# Nanobody variants against a BrnT toxin

The target was the toxin component of a type II BrnT toxin-antitoxin system from Thermodesulfobacteriota.

Target sequence: MDIWHTLNGFDFVWDEKKARKNLISHNISFEEACEVFFDPFYKLEDASRHGEERRGLIGYSESGRMLYVVSVEKGDEAWRIVSARKAVKKERRQYEEENDFV

Starting nanobody, numbered sequentially along the chain: QVQLQESGGGLVQPGGSLRLSCAASGLGNRKFGGGWFRQAPGKEREFVAMIMSSGSFTDYADSVKGRFTISRDNGKNTVYLQMDSLKPEDTAVYYCAARVFTPSIYDYRSGNLSWGQGTQVTVSS

Predicted complex (target, then binder):
């Protein structure tokens, strides 16, 4: 069953069972995962798997956890949240040391 | 177009203080979150501090933690960097960077980060 969530005027959607599994496995709700989209310095990367286009976001939640959030665009107006976990050291380095000053 | 205007740079003695400001224009009612980067001569630009658009979370580079404080004023769309206990190693051009959040998935595809022009901070013994 799809769950819809609105944060800061953006619509997010996810599968209820995936969100429950993610909370059990990673102790991260998809509501918290949505917050990463509003980190002013989030990093995007290609997270595509098995022929499905996916985006990985690395950034901070409001509670100060750095997360890796996998999402898929749903039309022009929403993000489908697929998974969320704590960022690993390599990803934290990506966030902190990689610069897009061009 | 969103434009960022930095101010507050200058020359200061070691141990002194400066307060940098980054005022955003062209926002309308959009939310504003951002941070500061710096670049010393001959070095790569490095992260200094960031604040979430809500103001709920801040982060700092290890080299400035405990000496610098980032804050913002929602009413004026301004981000501040209070720099205390300044050292010669803090000498750099300081750049404000910010992202304006709108309800548009296009912003996330294009990665629209805005940059200020930079303000010089010189800490001279």
């Amino acid at each position: 069953m799809d769950i819809w969530h609105t944060l800061n005027g953006f619509d997010f959607v996810w599968d209820e069972k995936k969100a429950r599994k993610n909370l059990i496995s990673h102790n991260i709700s998809f509501e918290e995962a949505c917050e990463v989209f509003f980190d002013p310095f989030y990093k995007l990367e290609d997270a595509s798997r098995h022929g499905e286009e996916r985006r990985g976001l690395i950034g901070y939640s409001e509670s100060g956890r750095m997360l890796y959030v996998v999402s898929v665009e749903k039309g022009d107006e929403a993000w489908r949240i697929v998974s969320a976990r704590k960022a690993v050291k390599k990803e934290r380095r990506q966030y902190e040391e990689e610069n897009d000053f061009v | 177009q969103v434009q960022l205007q930095e101010s507050g740079g200058g020359l200061v003695q070691p141990g002194g203080s400066l307060r940098l400001s980054c005022a955003a224009s062209g926002l309308g009612n959009r939310k504003f979150g951002g941070g500061w980067f710096r670049q010393a001569p001959g070095k790569e630009r490095e992260f200094v501090a960031m604040i979430m658009s809500s103001g709920s979370f801040t982060d700092y580079a290890d080299s400035v933690k405990g000496r610098f404080t980032i804050s913002r004023d929602n009413g004026k769309n301004t981000v501040y960097l209070q720099m205390d206990s300044l050292k010669p190693e803090d000498t750099a051009v300081y750049y404000c960077a910010a992202r304006v959040f709108t309800p548009s998935i296009y912003d996330y595809r294009s990665g629209n980060l805005s940059w200020g022009q930079g303000t010089q901070v010189t800490v001279s013994s």

The structures, like the effect of each sequence change, were inferred by computational prediction rather than measured.

## 1. R109F

Flag on R109F: a predicted affinity gain over the starting nanobody. In the binder's CDR3, Arg109 had formed salt bridges with target Glu73 and Asp76. Phe109 gave these up and settled against a different patch of the target, made of Phe37, Tyr42, Leu44, Arg55, Leu57 and Trp79. Burying a ring among these mostly aromatic and aliphatic side chains was probably worth more than the charge pairs, which compete with water. This variant became the working design.

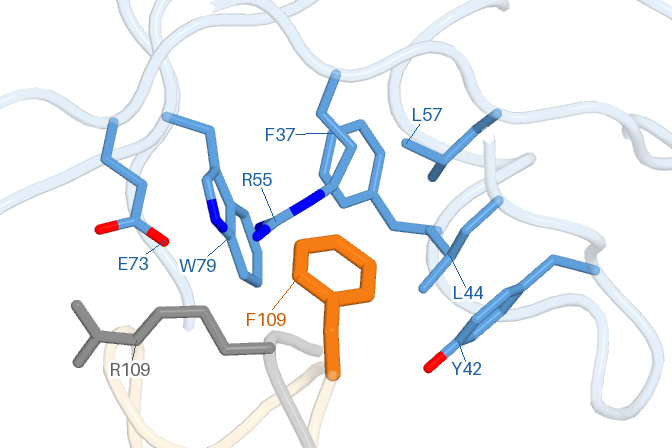
R109F, with the old side chain in gray, the new one in orange and target residues in blue, including Phe37, Tyr42, Leu44, Glu73 and Trp79. These views use one predicted model apiece and draw its polar contacts as dashes; the description keeps to bonds found in a majority of the models.

## 2. S54G and I105Y

With S54G and I105Y engineered in, the target was predicted to find the binder a tighter partner. In CDR2, Ser54 had hydrogen-bonded to target Glu62, and Gly54 did so through its backbone, as neighboring Ser56 now did too. In CDR3, Ile105 had rested on target Phe10, Asp76, Ala78 and Trp79. Tyr105 kept those contacts, reached Asp11 and Glu77, and added hydrogen bonds to the Asp11 backbone and, from its own backbone, to Asp76.

A ring with a polar tip plausibly suited this mixed surface, and glycine may have eased the CDR2 turn around target Glu62. Their shares could not be separated, and both were carried forward.

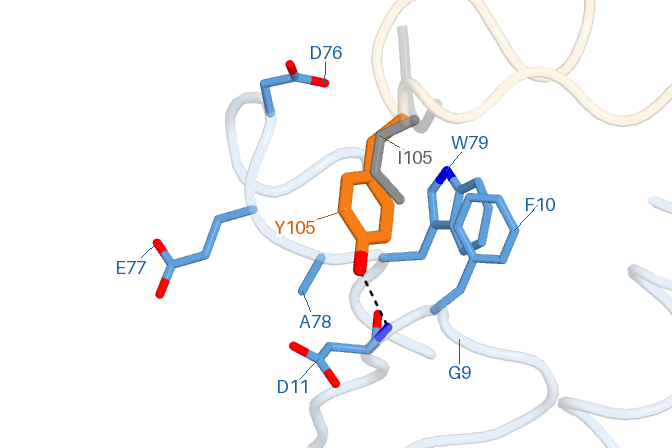
I105Y beside target Phe10, Asp11, Asp76, Glu77, Ala78 and Trp79.

## 3. S53A, T102S and Y106S

The predicted affinity conferred by S53A, T102S and Y106S exceeded that of the working design. Binder positions 53 in CDR2 and 102 in CDR3 only grazed the target, before and after. Tyr106 had leaned on target Glu73, whereas Ser106 made a backbone hydrogen bond to Asp76. In CDR1, binder Arg30 gained contact with target Asn8. Smaller side chains may have let the loops settle more comfortably, although no single substitution could be credited. All three joined the working design.

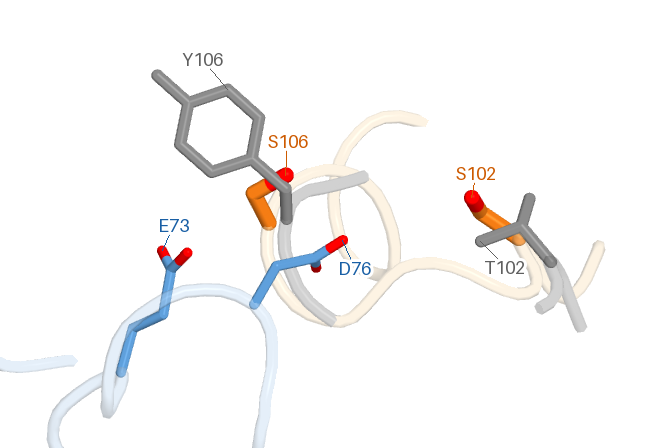
Y106S and T102S, shown with target Glu73 and Asp76.

## 4. M52D and R99S

Flag on M52D with R99S: a large predicted affinity loss. The variant could not be placed on the target with confidence, so its contacts were unknown. In CDR2, Met52 had lain across target Asp39, Tyr60, Ser61 and Glu62, while Arg99 in CDR3 had held target Pro40 and Tyr42 through packing and hydrogen bonds to their backbone. An aspartate near two acidic residues could have been repelled, and serine offered little packing surface, but either explanation was conjecture. Both substitutions were dropped.

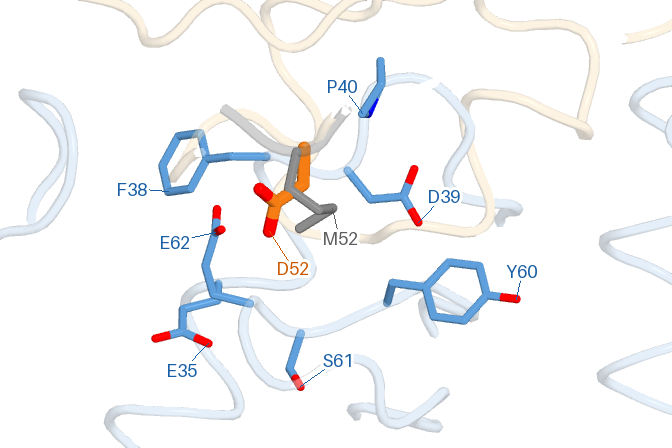
M52D, laid onto the earlier design's pose, near target Asp39, Tyr60, Ser61 and Glu62.

## 5. M52N

Given M52N alone, the target was expected to find the binder a looser partner. Asn52 still touched target Asp39 and hydrogen-bonded to the Tyr60 backbone, but it lost methionine's packing against Tyr60, Ser61 and Glu62. Binder Met50 also came away from target Tyr60. New backbone hydrogen bonds from binder Ala53 and Phe57 did not make up the difference. Since even an uncharged replacement fared worse, the position seemed to favor methionine's long, flexible, nonpolar chain. Met52 stayed.

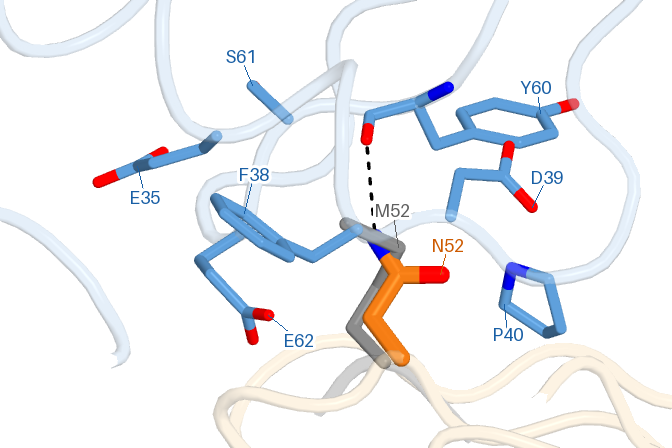
M52N among target Phe38, Asp39, Tyr60, Ser61 and Glu62.

## 6. S56Y, F101L and Y108D

The modelled affinity with S56Y, F101L and Y108D roughly equaled that of the working design. Tyr56 met target Glu62 much as serine had. In CDR3, Tyr108 had packed against target Phe10, Tyr42 and Trp79 and hydrogen-bonded to the Phe37 backbone, while Asp108 made no lasting contact. Meanwhile, binder position 101 went from brushing target Phe38 to sitting, as leucine, against Phe10, Phe37, Phe38, Tyr42 and Trp79. Leucine may have compensated by covering the aromatic patch that tyrosine had vacated. None of the three was kept.

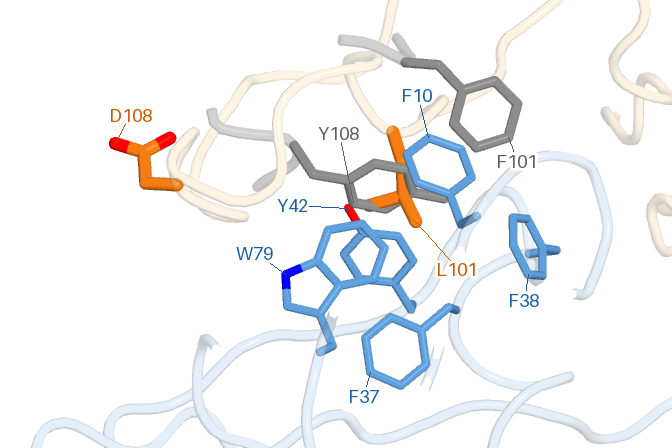
F101L and Y108D at target Phe10, Phe37, Phe38, Tyr42 and Trp79.

## 7. G54S and F57Y

Flag on G54S with F57Y: a large drop in predicted affinity. Restored Ser54 hydrogen-bonded to target Glu62, as glycine's backbone had, and Tyr57 kept phenylalanine's contacts with target Tyr60, Glu62 and Gly64. Farther away, binder Arg30 and Lys31 lost their hold on target Asn8, and Arg30 also left Phe10. The local contacts did not explain so large a loss, and neither CDR2 substitution could be singled out. The working design was unchanged.

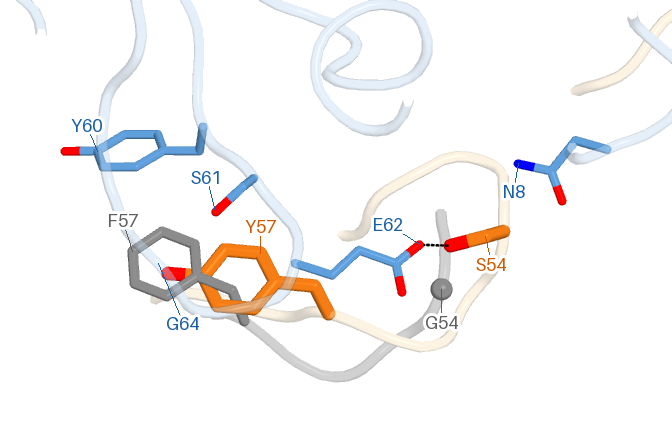
F57Y and G54S, shown with target Asn8, Tyr60, Ser61, Glu62 and Gly64.

## 8. G111S

With G111S engineered in, the target was predicted to find the binder an essentially unchanged partner. Neither glycine nor serine at this CDR3 position made a persistent contact, which fit the neutral result. The substitution was not adopted here.

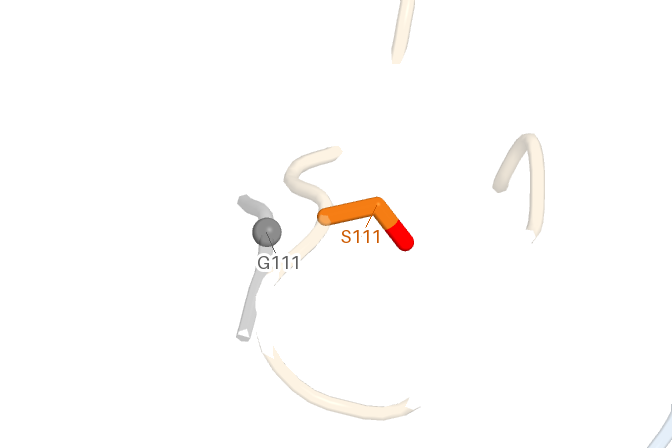
G111S, with no target residue close enough to be drawn.

## 9. G34N and S102R

The predicted affinity conferred by G34N and S102R trailed that of the working design. In CDR1, Gly34 had lightly touched target Pro40 and Phe41, and Asn34 grazed only Pro40. Arg102 lost serine's faint contact with target Phe10. Elsewhere, binder Arg30 slipped off target Asn8, Lys31 traded its hydrogen bond to Asn8 for packing, and Met50 left target Tyr60. The bulkier polar side chains may have disturbed the loops indirectly. Both were discarded.

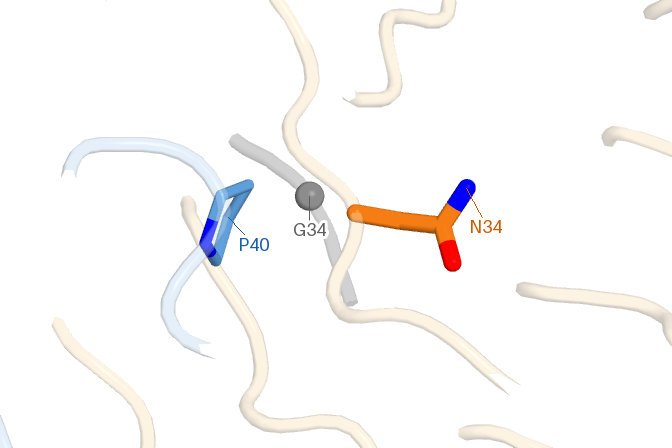
G34N next to target Pro40.

## 10. N29D

Flag on N29D: a predicted no-op for affinity. This CDR1 position had no steady contact with the target as asparagine or as aspartate, so the added charge apparently mattered little. The working design kept Asn29.

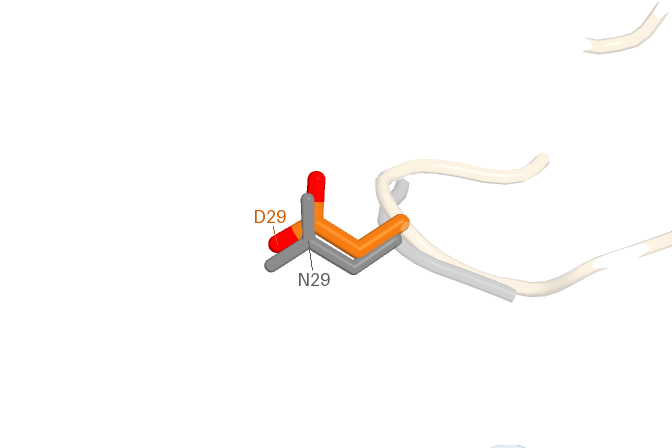
N29D, with no target residue near enough to appear.

## 11. R99N

Carrying R99N, the binder was expected to hold the target about as tightly as before. Like arginine, Asn99 packed against target Pro40 and Tyr42 and hydrogen-bonded to the backbone of both. The position therefore seemed to need neither a positive charge nor arginine's length, provided those contacts survived. With no advantage to asparagine, Arg99 remained.

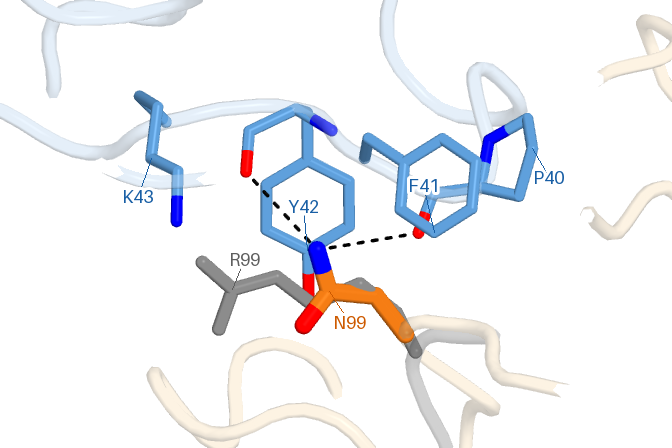
R99N alongside target Pro40, Phe41, Tyr42 and Lys43.

## 12. M52H, P103S and Y105P

The computed affinity with M52H, P103S and Y105P fell below that of the working design. His52 replaced methionine's packing on target Tyr60 and Ser61 with hydrogen bonds to Glu62 and the backbones of Glu35 and Tyr60. Ser103 packed against target Phe10, which proline had only skimmed. Pro105 stayed on target Asp76 through Trp79 and reached Glu73, but lost tyrosine's contact with Phe10 and its hydrogen bonds to Asp11 and Asp76. Proline has neither a hydroxyl nor a backbone NH to donate.

Binder Arg30 also left target Asn8 and Phe10. Any of these changes could have contributed, and the variant was set aside.

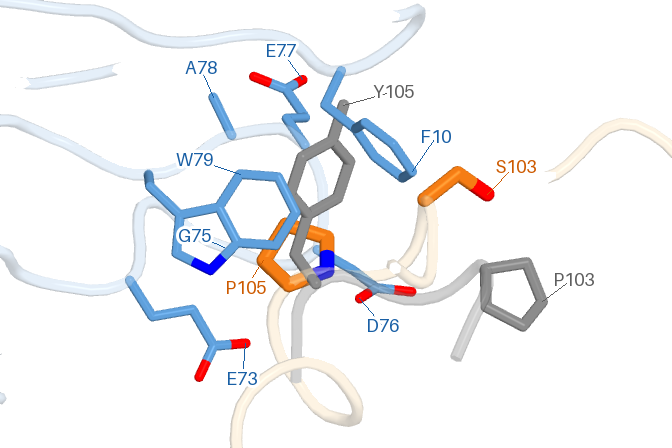
Y105P and P103S near target Phe10, Glu73, Asp76, Glu77, Ala78 and Trp79.

## 13. R30S and Y105P

Flag on R30S with Y105P: a predicted loss of affinity. Ser30 had no steady contact where arginine had lain against target Asn8 and Phe10, and binder Lys31 lost its hydrogen bond to Asn8. Pro105 again gave up target Phe10 and both of tyrosine's hydrogen bonds. The pair thus appeared to loosen the grip on the target's N-terminal segment from both CDR1 and CDR3, though proline's own cost remained unresolved. Neither was retained.

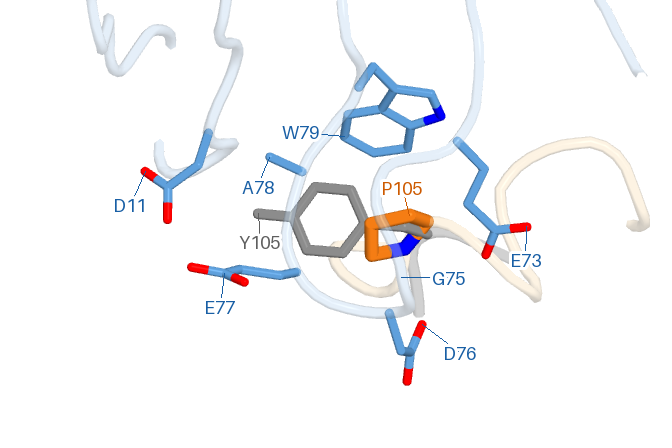
Y105P, shown with target Asp11, Glu73, Asp76, Glu77, Ala78 and Trp79.

## 14. F57I, F101N and Y108M

With F57I, F101N and Y108M engineered in, the target was predicted to find the binder a much looser partner. Ile57 kept target Glu62 and Gly64 but lost Tyr60, as did binder Met50. Asn101 brought a polar amide against target Phe10 and Phe38. Met108 packed on target Phe37, Tyr42 and Trp79, but lost Phe10 and tyrosine's hydrogen bond to the Phe37 backbone.

In the framework, binder Phe47 left the target's Phe101, and binder Glu44 came near the like charge of target Glu98. Removing three rings together probably weakened the packing at several sites. The working design stood.

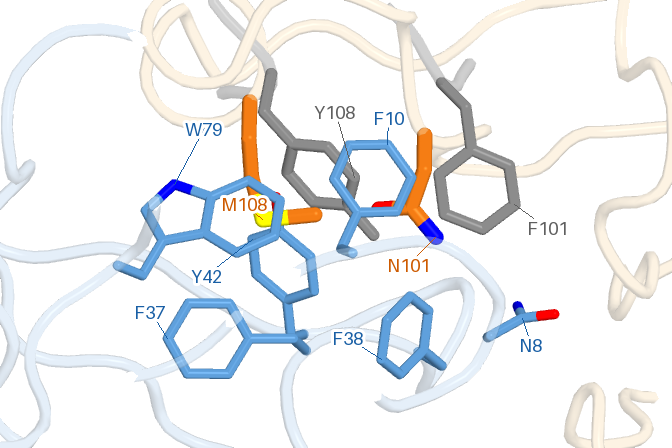
Y108M and F101N among target Phe10, Phe37, Phe38, Tyr42 and Trp79.

## 15. G33Y, R99T, Y108F and F109I

The predicted affinity conferred by G33Y, R99T, Y108F and F109I trailed far behind that of the working design. Tyr33 in CDR1 packed against target Pro40, which glycine had scarcely touched, while binder Arg30 and Lys31 lost target Asn8. Thr99 held target Pro40 but not Tyr42. Phe108 stayed among the target's aromatic residues, without tyrosine's hydrogen bond to the Phe37 backbone. Ile109 retained target Leu44 and Trp79 but lost Phe37, Tyr42, Arg55 and Leu57.

The thinner packing at binder position 109 was a plausible contributor, consistent with the first variant, but it was not isolated. All four were dropped.

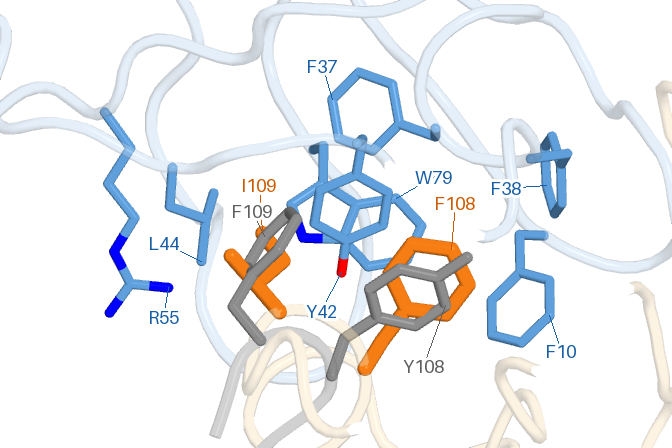
F109I and Y108F against target Phe10, Phe37, Tyr42, Leu44, Arg55 and Trp79.

## 16. G34A, V100G, S110D and G111S

Flag on G34A, V100G, S110D and G111S: a predicted affinity gain. Ala34 grazed target Pro40 and Phe41 as glycine had. Binder positions 100 and 110 in CDR3 made no steady contact before or after, and Ser111, neutral when tried alone, now brushed target Tyr42. Elsewhere, binder Ala53 gained a backbone hydrogen bond to target Glu62 and Tyr108 packed against target Phe37, while Arg99 lost its hydrogen bond to the Tyr42 backbone. Direct contacts hardly explained the gain, which may have come from loop shape. All four were carried forward.

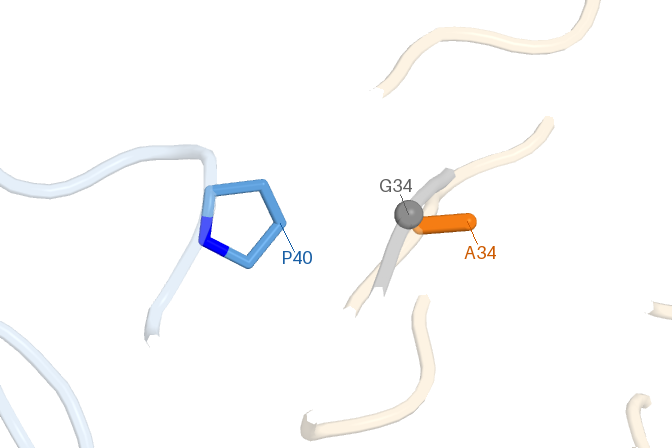
G34A beside target Pro40.

## The final design

The last variant was the best overall, with a confidently modelled interface and a predicted affinity far above that of the starting nanobody. It combined G34A, S53A, S54G, V100G, T102S, I105Y, Y106S, R109F, S110D and G111S.

Final sequence: QVQLQESGGGLVQPGGSLRLSCAASGLGNRKFGAGWFRQAPGKEREFVAMIMAGGSFTDYADSVKGRFTISRDNGKNTVYLQMDSLKPEDTAVYYCAARGFSPSYSDYFDSNLSWGQGTQVTVSS

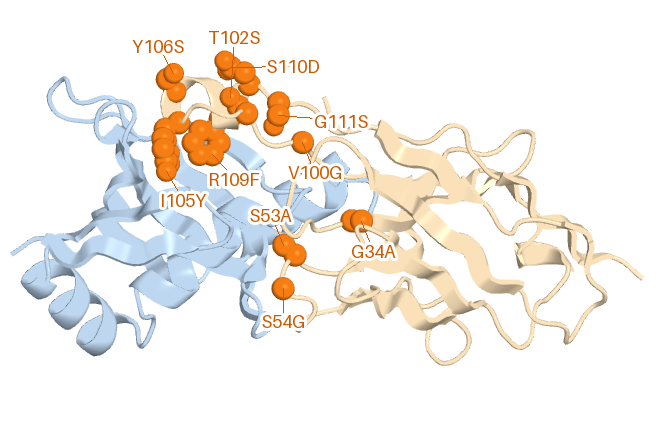
The whole final complex, with the target in pale blue, the binder in pale orange and side chains that differ from the start as orange spheres.

## What the predictions favored

Above all, the predictions favored covering the target's hydrophobic patch around Phe37, Tyr42, Leu44, Leu57 and Trp79 with CDR3. Binder Phe109, preferred there over a salt-bridging arginine, was the only gain traced to a single substitution. Tyr108 added ring packing and a hydrogen bond, and was replaced without a predicted loss only in the variant where Leu101 covered similar ground. Tyr105 linked target Phe10 and Asp11 with Asp76 through Trp79, and both variants with proline in its place fared worse.

In CDR2, the favored arrangement placed nonpolar Met52 and aromatic Phe57 on target Tyr60, with backbone hydrogen bonds to target Glu62 from binder residues 53 to 56, including Gly54. Binder position 99 accepted arginine or asparagine, both of which engaged target Pro40 and Tyr42. Binder Phe37, Met50 and Leu113 covered target Phe41, while Arg30 and Lys31 held the region of target Asn8, a contact weakened in many of the poorer variants.

The predictions argued most directly against a polar replacement for binder Met52. On evidence from combined substitutions only, they also disfavored removing several interface rings at once and putting larger polar residues at binder positions 34 and 102, where alanine and serine served in the best design.